# Mutating an antibody Fv against an XRE family regulator

The target was an XRE family transcriptional regulator from Desulfobacterales, possibly a single domain of it: MARAPENFAETVKEVRQQLGLSQEELAHELGVSFSTINRWENRKTVPFKLARRQFEAFCERMKEQGKLA

The starting Fv, numbered sequentially along each chain, was: VH: EVKLQESGGGLVQPGGSMKLSCVASGFTFSEYGMSWVRQSPEKGLEWVAEIRSKSKNYATHYAESVKGKFIISRDDSKSRLYLQMNSLRAEDTGIYYCVLAESIFSGFSYWGQGTSVTVSS VL: DIQLTQSPAFMAASPGEKVTITCSVSSSIIRSFLHWYQQKSETSPKPWIYGSSNLESGVPVRFSGSGSGTSYSLTISSMEAEDAATYYCQQLSGSPYTFGGGTKLEIK

Backbone model:
Amino acid sequence: MARAPENFAETVKEVRQQLGLSQEELAHELGVSFSTINRWENRKTVPFKLARRQFEAFCERMKEQGKLA
Amino acid sequence: EVKLQESGGGLVQPGGSMKLSCVASGFTFSEYGMSWVRQSPEKGLEWVAEIRSKSKNYATHYAESVKGKFIISRDDSKSRLYLQMNSLRAEDTGIYYCVLAESIFSGFSYWGQGTSVTVSS
Amino acid sequence: DIQLTQSPAFMAASPGEKVTITCSVSSSIIRSFLHWYQQKSETSPKPWIYGSSNLESGVPVRFSGSGSGTSYSLTISSMEAEDAATYYCQQLSGSPYTFGGGTKLEIK
């Protein structure tokens, strides 16, 4: 049971900007390459299910810490 | 296919207690947080409580209006969600829905049919 | 707590008219946490638009959603009789998760 939002690129960018992270810093947090984050934000690629779940888990942790709204 | 079905509603006197149940199927129940949402003509839709998944240690959160009165719980072995409602008042009258959010970025993606709770006034 | 204010509370529209329903949020949230539901008489709310702009499966393309920060909207490009319903916005940014008061939309 999974659903990829059509505005994923915007979501990644908004989350990164709210957290004050560069694309490089977000890539480090997720264990992916800088170019992966860049391609996500520029709509060049859609993440595989595992990568999407890693991003969602990261966002959930940030919400729990009060860092993301 | 995800299915949620509530039961346990009915008529209750002010000050009374009632326990609602929701049976879930079509997904791995233990992996998802669950919520109760209620609806009345006067207040519309109102989120009531959530209980997080096993991996989140079953953490619970409540709307201020029900804190201290209602207890949300779950039994993962039976795929059931519960709401123990105590000290009921007229303003607790409404239709109670069992709901599931598929992910942090979805809304409440699945709703049961609801069970009606009437607290006589 | 995050408060959602919908406007208008009630409206009627003729077939073919453009309809816009707004949802104001008391503090800024990211658009992915703002959702819309459609509800018709004697049924449970149906997921309609998630993440401010993504249509749920089966929702007609005449519906769209937009917005960011504190201001969001649901638009019907051309009203049809079947669109008569109550629409609710909702935030899942933070507990307590809150709903707008609803907009009851009728067909003229």

The structures here were modeled, so read every effect on binding as a prediction rather than a measurement.

## Around CDR-H3 and CDR-L3

The first candidate changed heavy-chain Glu102 to Ile, heavy-chain Ser103 to Arg and light-chain Glu56 to Gln, and was predicted to bind far worse. Glu102 had rested against target Met1, Ser103 had grazed target Glu56, and light-chain Glu56 had formed a salt bridge with target Arg3. The variant could not be placed reliably, leaving the cause unclear.

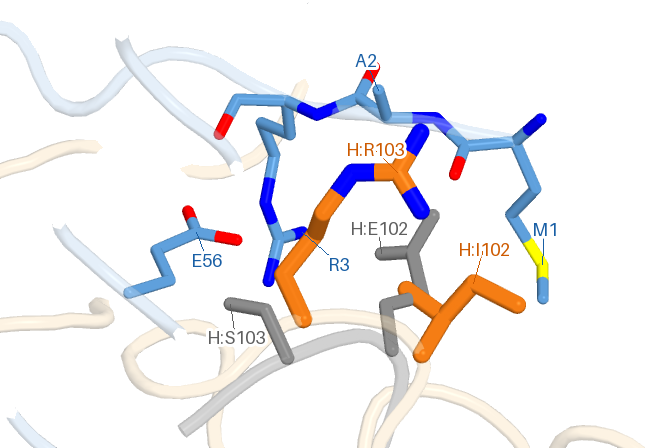
Heavy-chain Glu102 to Ile and Ser103 to Arg are overlaid on the earlier pose near target Met1, Arg3 and Glu56, with old side chains gray, new ones orange and target residues blue. Throughout, dashed lines are the polar contacts of just the one model drawn; the text follows the consensus of the predictions, so the two can differ.

Light-chain Ser93 to Ala was superior by the score and became the parent sequence. Serine's backbone hydrogen bond to target Lys63 gave way to packing against target Ala69, which light-chain Ile29 now reached too. A small nonpolar group probably suited the target's terminal alanine.

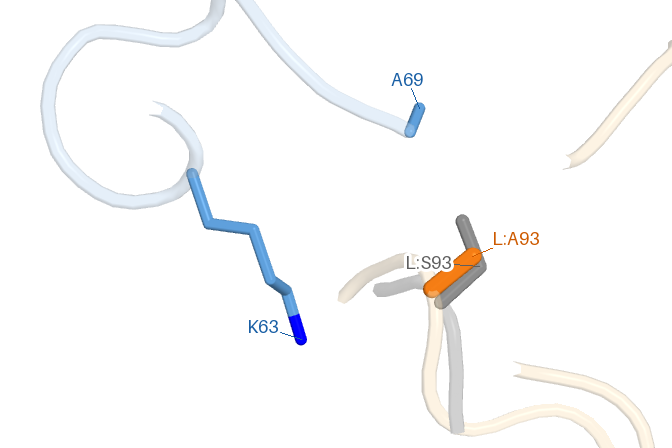
Light-chain Ser93 to Ala is shown with target Lys63 and Ala69.

Heavy-chain Ser103 to Gly improved predicted binding again and was kept. Serine had only brushed target Met1 and Glu56, and glycine made no lasting contact. Light-chain Ser52 gained a hydrogen bond to target Asn7, so added loop flexibility may have helped the Fv settle.

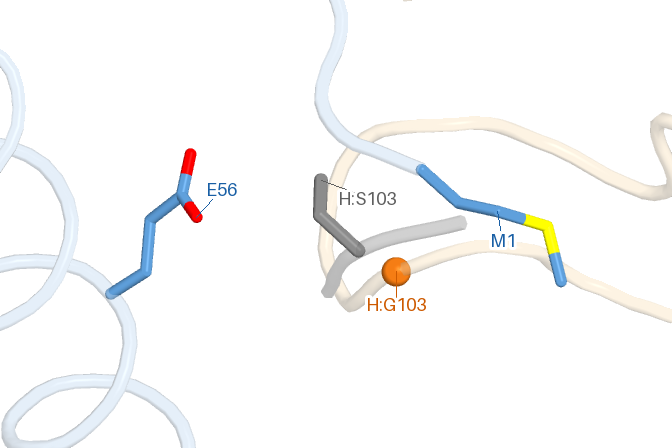
Heavy-chain Ser103 to Gly is shown with target Met1 and Glu56.

Heavy-chain Lys56 to Tyr and Glu102 to Trp, with light-chain Ile29 to Phe and Tyr97 to Thr, proved far inferior by the score. Lys56 had paired with target Glu64 and Ile29 had packed against Ala69, while Glu102 and Tyr97 had skimmed target Met1 and Lys63. No trustworthy pose emerged, so lost charge and added bulk were only possible explanations.

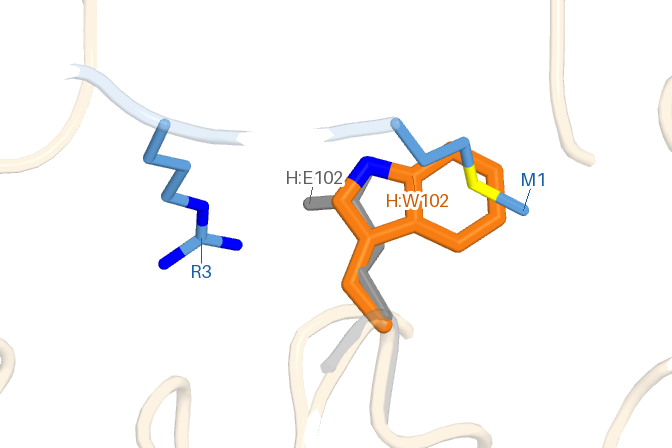
Heavy-chain Glu102 to Trp is overlaid on the earlier pose near target Met1 and Arg3.

## The target's helices and N-terminal loop

A candidate combining heavy-chain Arg52 to Ser and Ile104 to Val with light-chain Arg31 to Gly was predicted to bind much worse. The arginines' salt bridges, to target Glu64 and Glu14 respectively, disappeared, as did position 31's backbone hydrogen bond to Glu14. Ile104 had lain across target Glu56, Cys59, Glu60 and Lys63, whereas the shorter valine no longer reached Cys59 or Lys63.

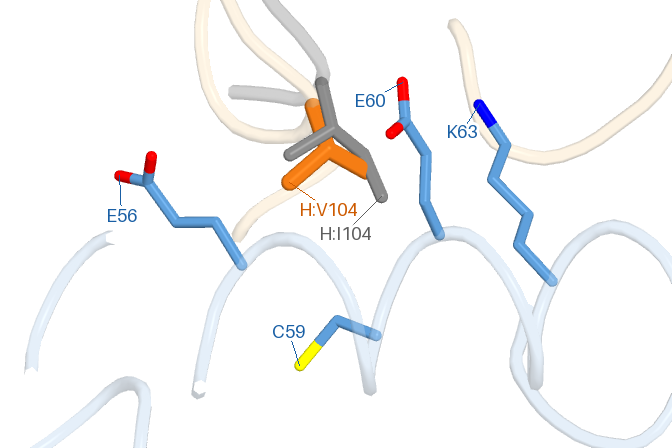
Heavy-chain Ile104 to Val is shown with target Glu56, Cys59, Glu60 and Lys63.

Heavy-chain Arg52 to Lys, together with light-chain Arg31 to Ser, Tyr50 to Trp and Gly94 to Arg, was predicted to bind better, and all four mutations were carried forward. The same arginine salt bridges vanished, but Ser31 hydrogen-bonded to target Glu14 through both side chain and backbone, and heavy-chain Lys56 gained a salt bridge to target Glu60. Trp50 packed against target Pro5, where tyrosine had lacked steady contact, and Arg94 grazed Ala69. No mutation could be credited alone, though the original arginines appeared dispensable.

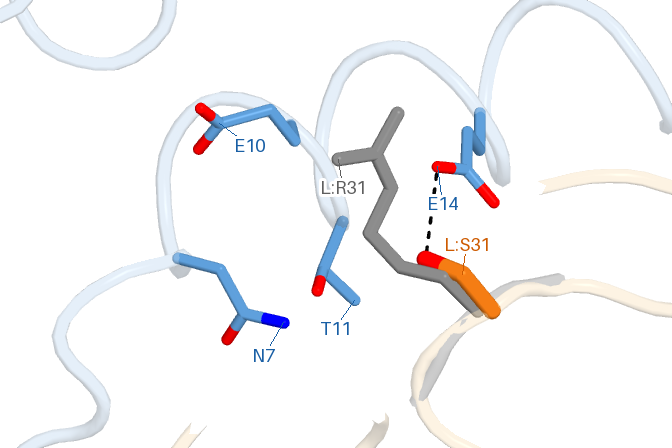
Light-chain Arg31 to Ser is shown with target Asn7, Glu10, Thr11 and Glu14.

Predicted binding became far worse with heavy-chain Ile104 to Gln plus light-chain Gly51 to Asp, Ser52 to Arg and Asn54 to Gly. Gln104 hydrogen-bonded to the backbone of target Glu56 but lost Lys63, and Arg52 paired with target Glu10. Meanwhile, the hydrogen bonds from positions 51 and 54 to target Asn7 were gone, which may have outweighed the new polar contacts.

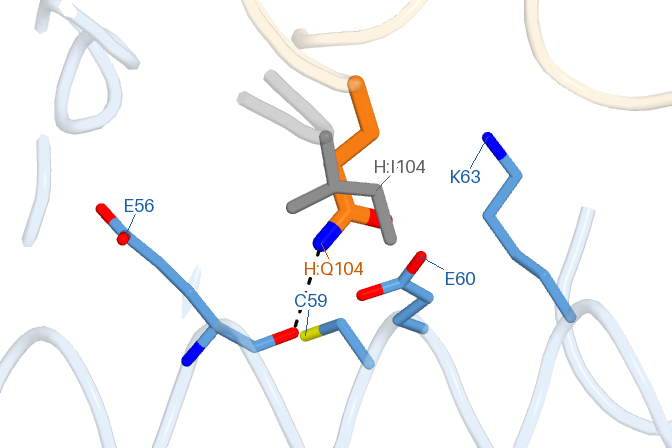
Heavy-chain Ile104 to Gln is shown with target Glu56, Cys59, Glu60 and Lys63.

## CDR-L3, CDR-L1 and their neighbors

Heavy-chain Ser109 to Asn with light-chain Glu56 to Asp and Leu92 to Asp was inferior by the score. Asp56 formed a salt bridge with target Arg3, Asp92 retained the backbone hydrogen bond to target Lys63, and position 109 stayed clear of the target. Light-chain Ser32 lost its packing against target Thr11, but the contacts offered little other explanation.

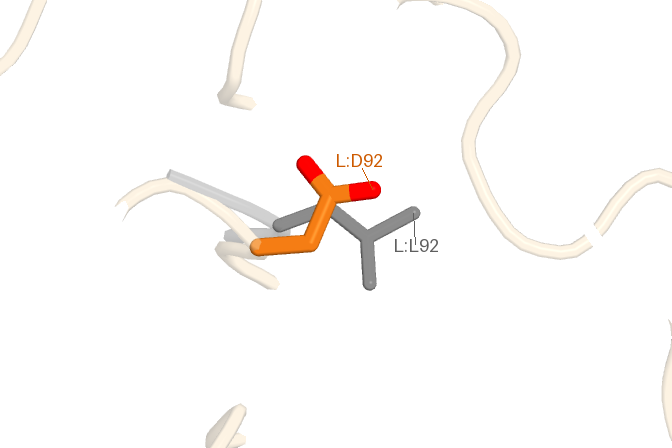
Light-chain Leu92 to Asp is shown, with no target residue close enough to draw.

On its own, light-chain Leu92 to Asp was also predicted to bind worse than the parent sequence. The backbone bond to target Lys63 survived, and light-chain Asn54 gained one to the backbone of target Asn7. These contacts did not explain the decline.

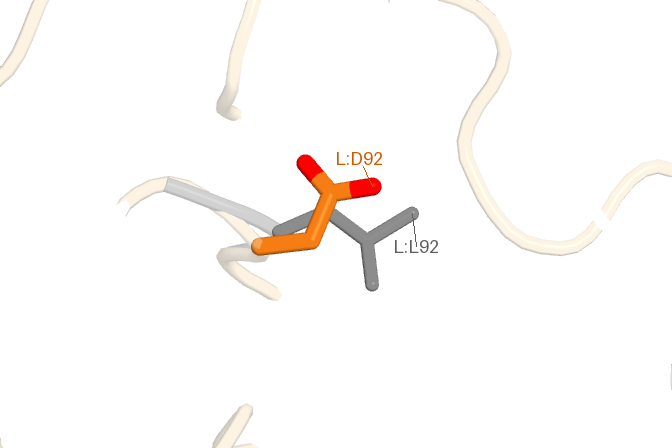
The lone light-chain Leu92 to Asp mutation is shown without any nearby target residue.

The light-chain mutations Ser31 to Arg, Ser32 to Leu, Ser52 to Ala and Leu55 to Met made a candidate that was inferior by the score. Arg31 formed salt bridges with target Glu10 and Glu14, while positions 52 and 55 gave up only faint contacts. Leu32 lost serine's hydrogen bond to target Thr11, and heavy-chain Phe105 shifted from target Thr11 and Cys59 toward Arg3 and Pro5, suggesting a disturbed fit.

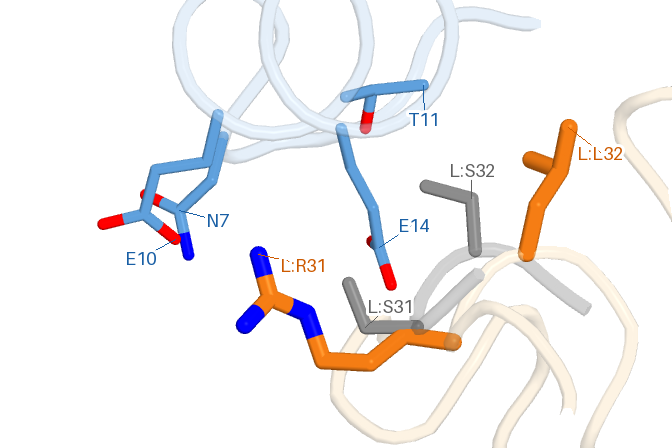
Light-chain Ser31 to Arg and Ser32 to Leu are shown with target Asn7, Glu10, Thr11 and Glu14.

Light-chain Ser32 to Val alone was predicted to bind worse. Valine packed against target Pro5 and Thr11 but, like leucine, had no hydroxyl to offer Thr11. Light-chain Gly51 also lost its backbone bond to target Asn7. This spot seemed to need a small polar side chain.

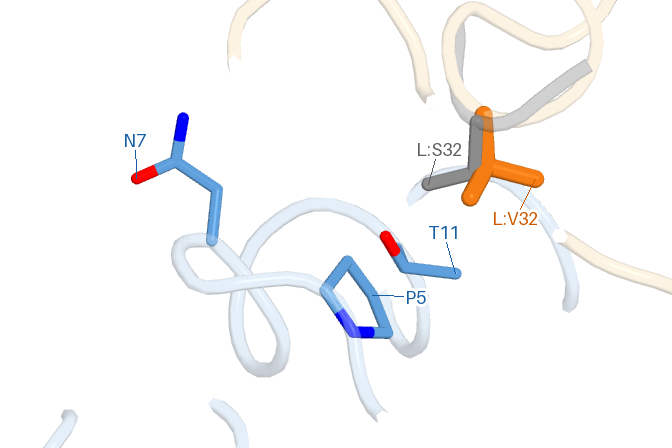
Light-chain Ser32 to Val is shown with target Pro5, Asn7 and Thr11.

Changing light-chain Ser31 to Lys, Phe33 to Gly and Ser53 to His left the design far inferior by the score. The serines had hydrogen-bonded to target Glu14 and Asn7, and Phe33 had covered target Lys63 and Ala69. Removing that ring plausibly hurt, but the model gave no dependable pose to inspect.

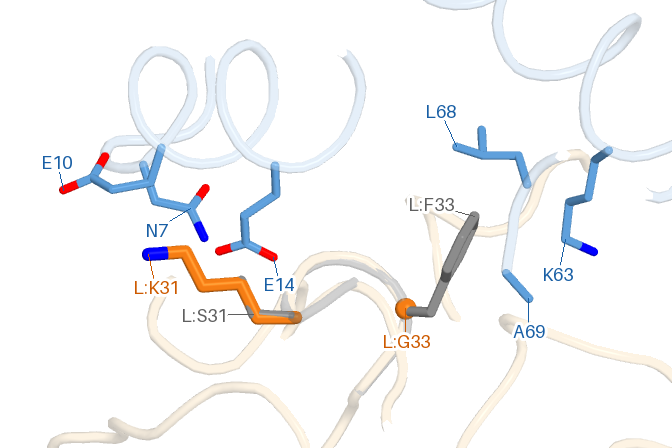
Light-chain Ser31 to Lys and Phe33 to Gly are overlaid on the earlier pose near target Glu14, Lys63, Leu68 and Ala69.

Heavy-chain Tyr32 to His and Ser109 to Asn, with light-chain Leu92 to Asp, was superior by the score and became the parent sequence. Position 32 had no steady target contact before or after, Asn109 just reached target Arg3, and Asp92 kept the backbone bond to Lys63. The contacts did not account for the gain. Since Asp92 alone had been unfavorable, its effect may have depended on the accompanying mutations.

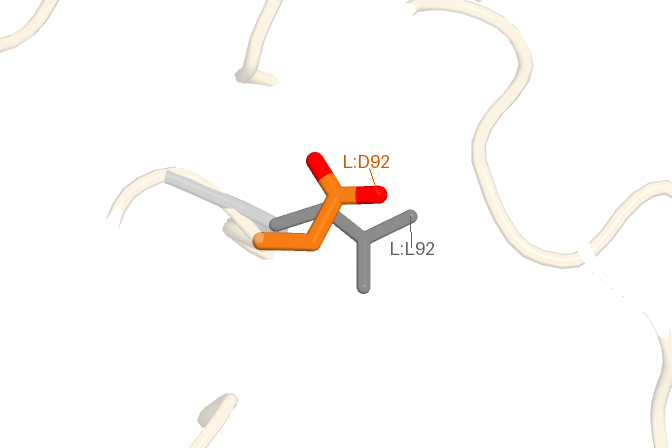
Light-chain Leu92 to Asp is shown for this candidate, with no target residue within drawing range.

Light-chain Ser28 to Met left predicted binding about the same and was not kept. Both residues merely brushed target Ala69, consistent with a peripheral position.

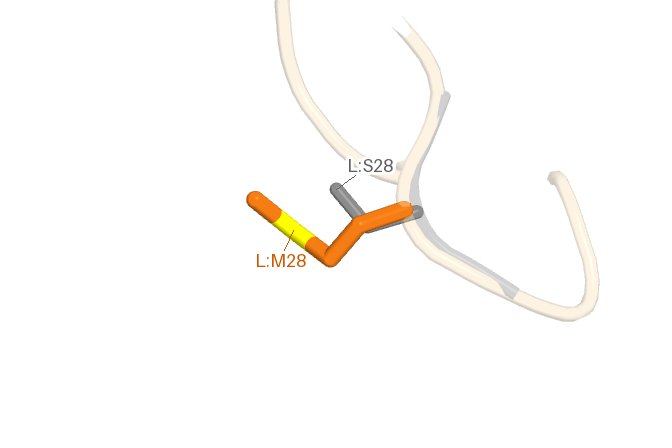
Light-chain Ser28 to Met is shown, with no target residue near enough to include.

## CDR-L2 and the target's N-terminal loop

Light-chain Asn54 to Leu was predicted to bind far worse. Asparagine had packed against target Pro5 while hydrogen-bonding to Asn7 and the backbone of Glu6. Leucine touched the same residues but could form neither bond, so shape without the polar amide was apparently insufficient.

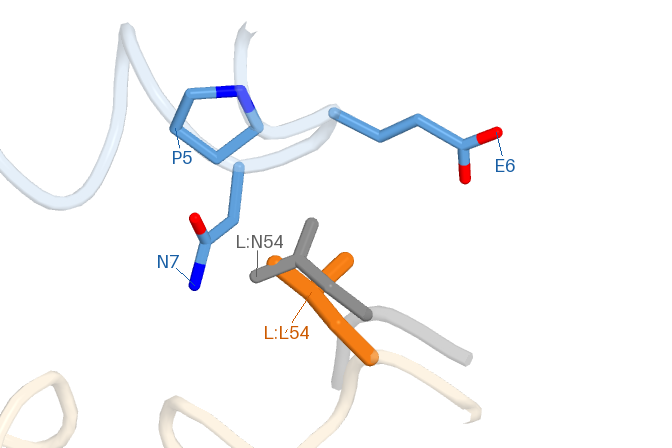
Light-chain Asn54 to Leu is shown with target Pro5, Glu6 and Asn7.

Heavy-chain Lys56 to Asn and Asn109 to Asp, with light-chain Asn54 to Thr and Arg94 to Gln, was far inferior by the score. Thr54 kept the bond to the backbone of target Glu6 but, like glycine and leucine, lost the one to Asn7. Asn56 gave up the salt bridges to target Glu60 and Glu64, although heavy-chain Lys52 picked up Glu64. Positions 109 and 94 had only marginal contacts to lose.

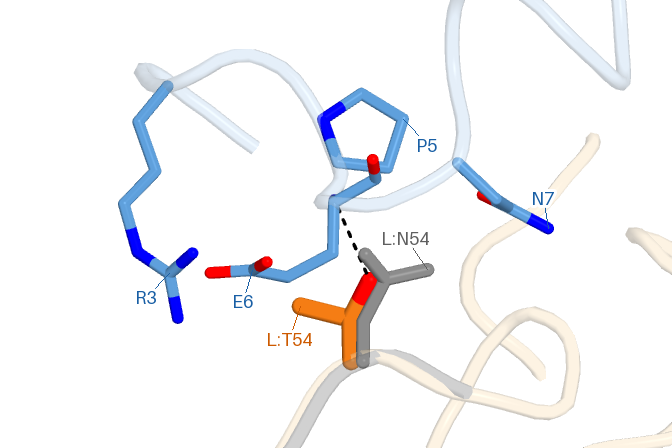
Light-chain Asn54 to Thr is shown with target Arg3, Pro5, Glu6 and Asn7.

## The interface as a whole

The best design had a confidently modeled interface and was predicted to bind far better than the start. It carried heavy-chain His32, Lys52, Gly103 and Asn109, and light-chain Ser31, Trp50, Asp92, Ala93 and Arg94.

Its sequence was: VH: EVKLQESGGGLVQPGGSMKLSCVASGFTFSEHGMSWVRQSPEKGLEWVAEIKSKSKNYATHYAESVKGKFIISRDDSKSRLYLQMNSLRAEDTGIYYCVLAEGIFSGFNYWGQGTSVTVSS VL: DIQLTQSPAFMAASPGEKVTITCSVSSSIISSFLHWYQQKSETSPKPWIWGSSNLESGVPVRFSGSGSGTSYSLTISSMEAEDAATYYCQQDARSPYTFGGGTKLEIK

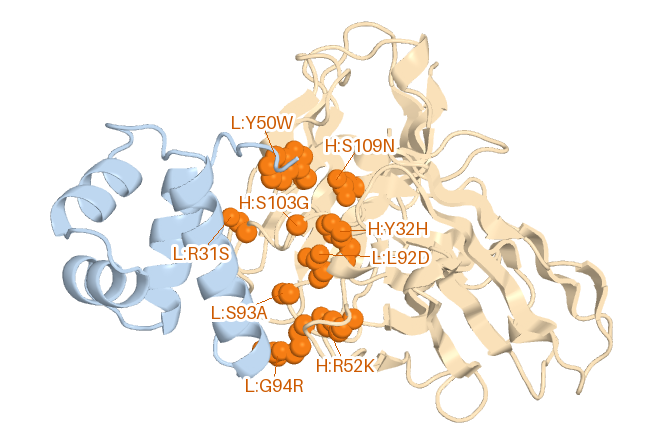
The final complex is shown with the target pale blue, the binder pale orange and the mutated side chains as orange spheres.

The predictions favored precise polar partners for the target's N-terminal loop and first helix. In the light chain, that meant the Asn54 amide for target Glu6 and Asn7, the Gly51 backbone for Asn7, and the hydroxyls of Ser32 and Ser31 for Thr11 and Glu14. Nearby, light-chain Trp50 covered target Pro5 and light-chain Glu56 paired with Arg3.

Toward the target's C-terminus, the favored contacts were mostly nonpolar. Heavy-chain Ile104 and Phe105 lay against the helix around target Cys59, with flexible Gly103 beside them. Light-chain Ile30 and Phe33 covered target Leu68 and Ala69, and the small Ala93 also met Ala69. Heavy-chain Lys56 supplied positive charge for target Glu60 and Glu64.

The predictions argued most directly against hydrophobic replacements for light-chain Asn54 and Ser32. Changing heavy-chain Ile104 or Lys56, or light-chain Phe33, also looked risky, though those were only tested in combinations. Adding a salt bridge did not make up for losing the existing hydrogen bonds and packing.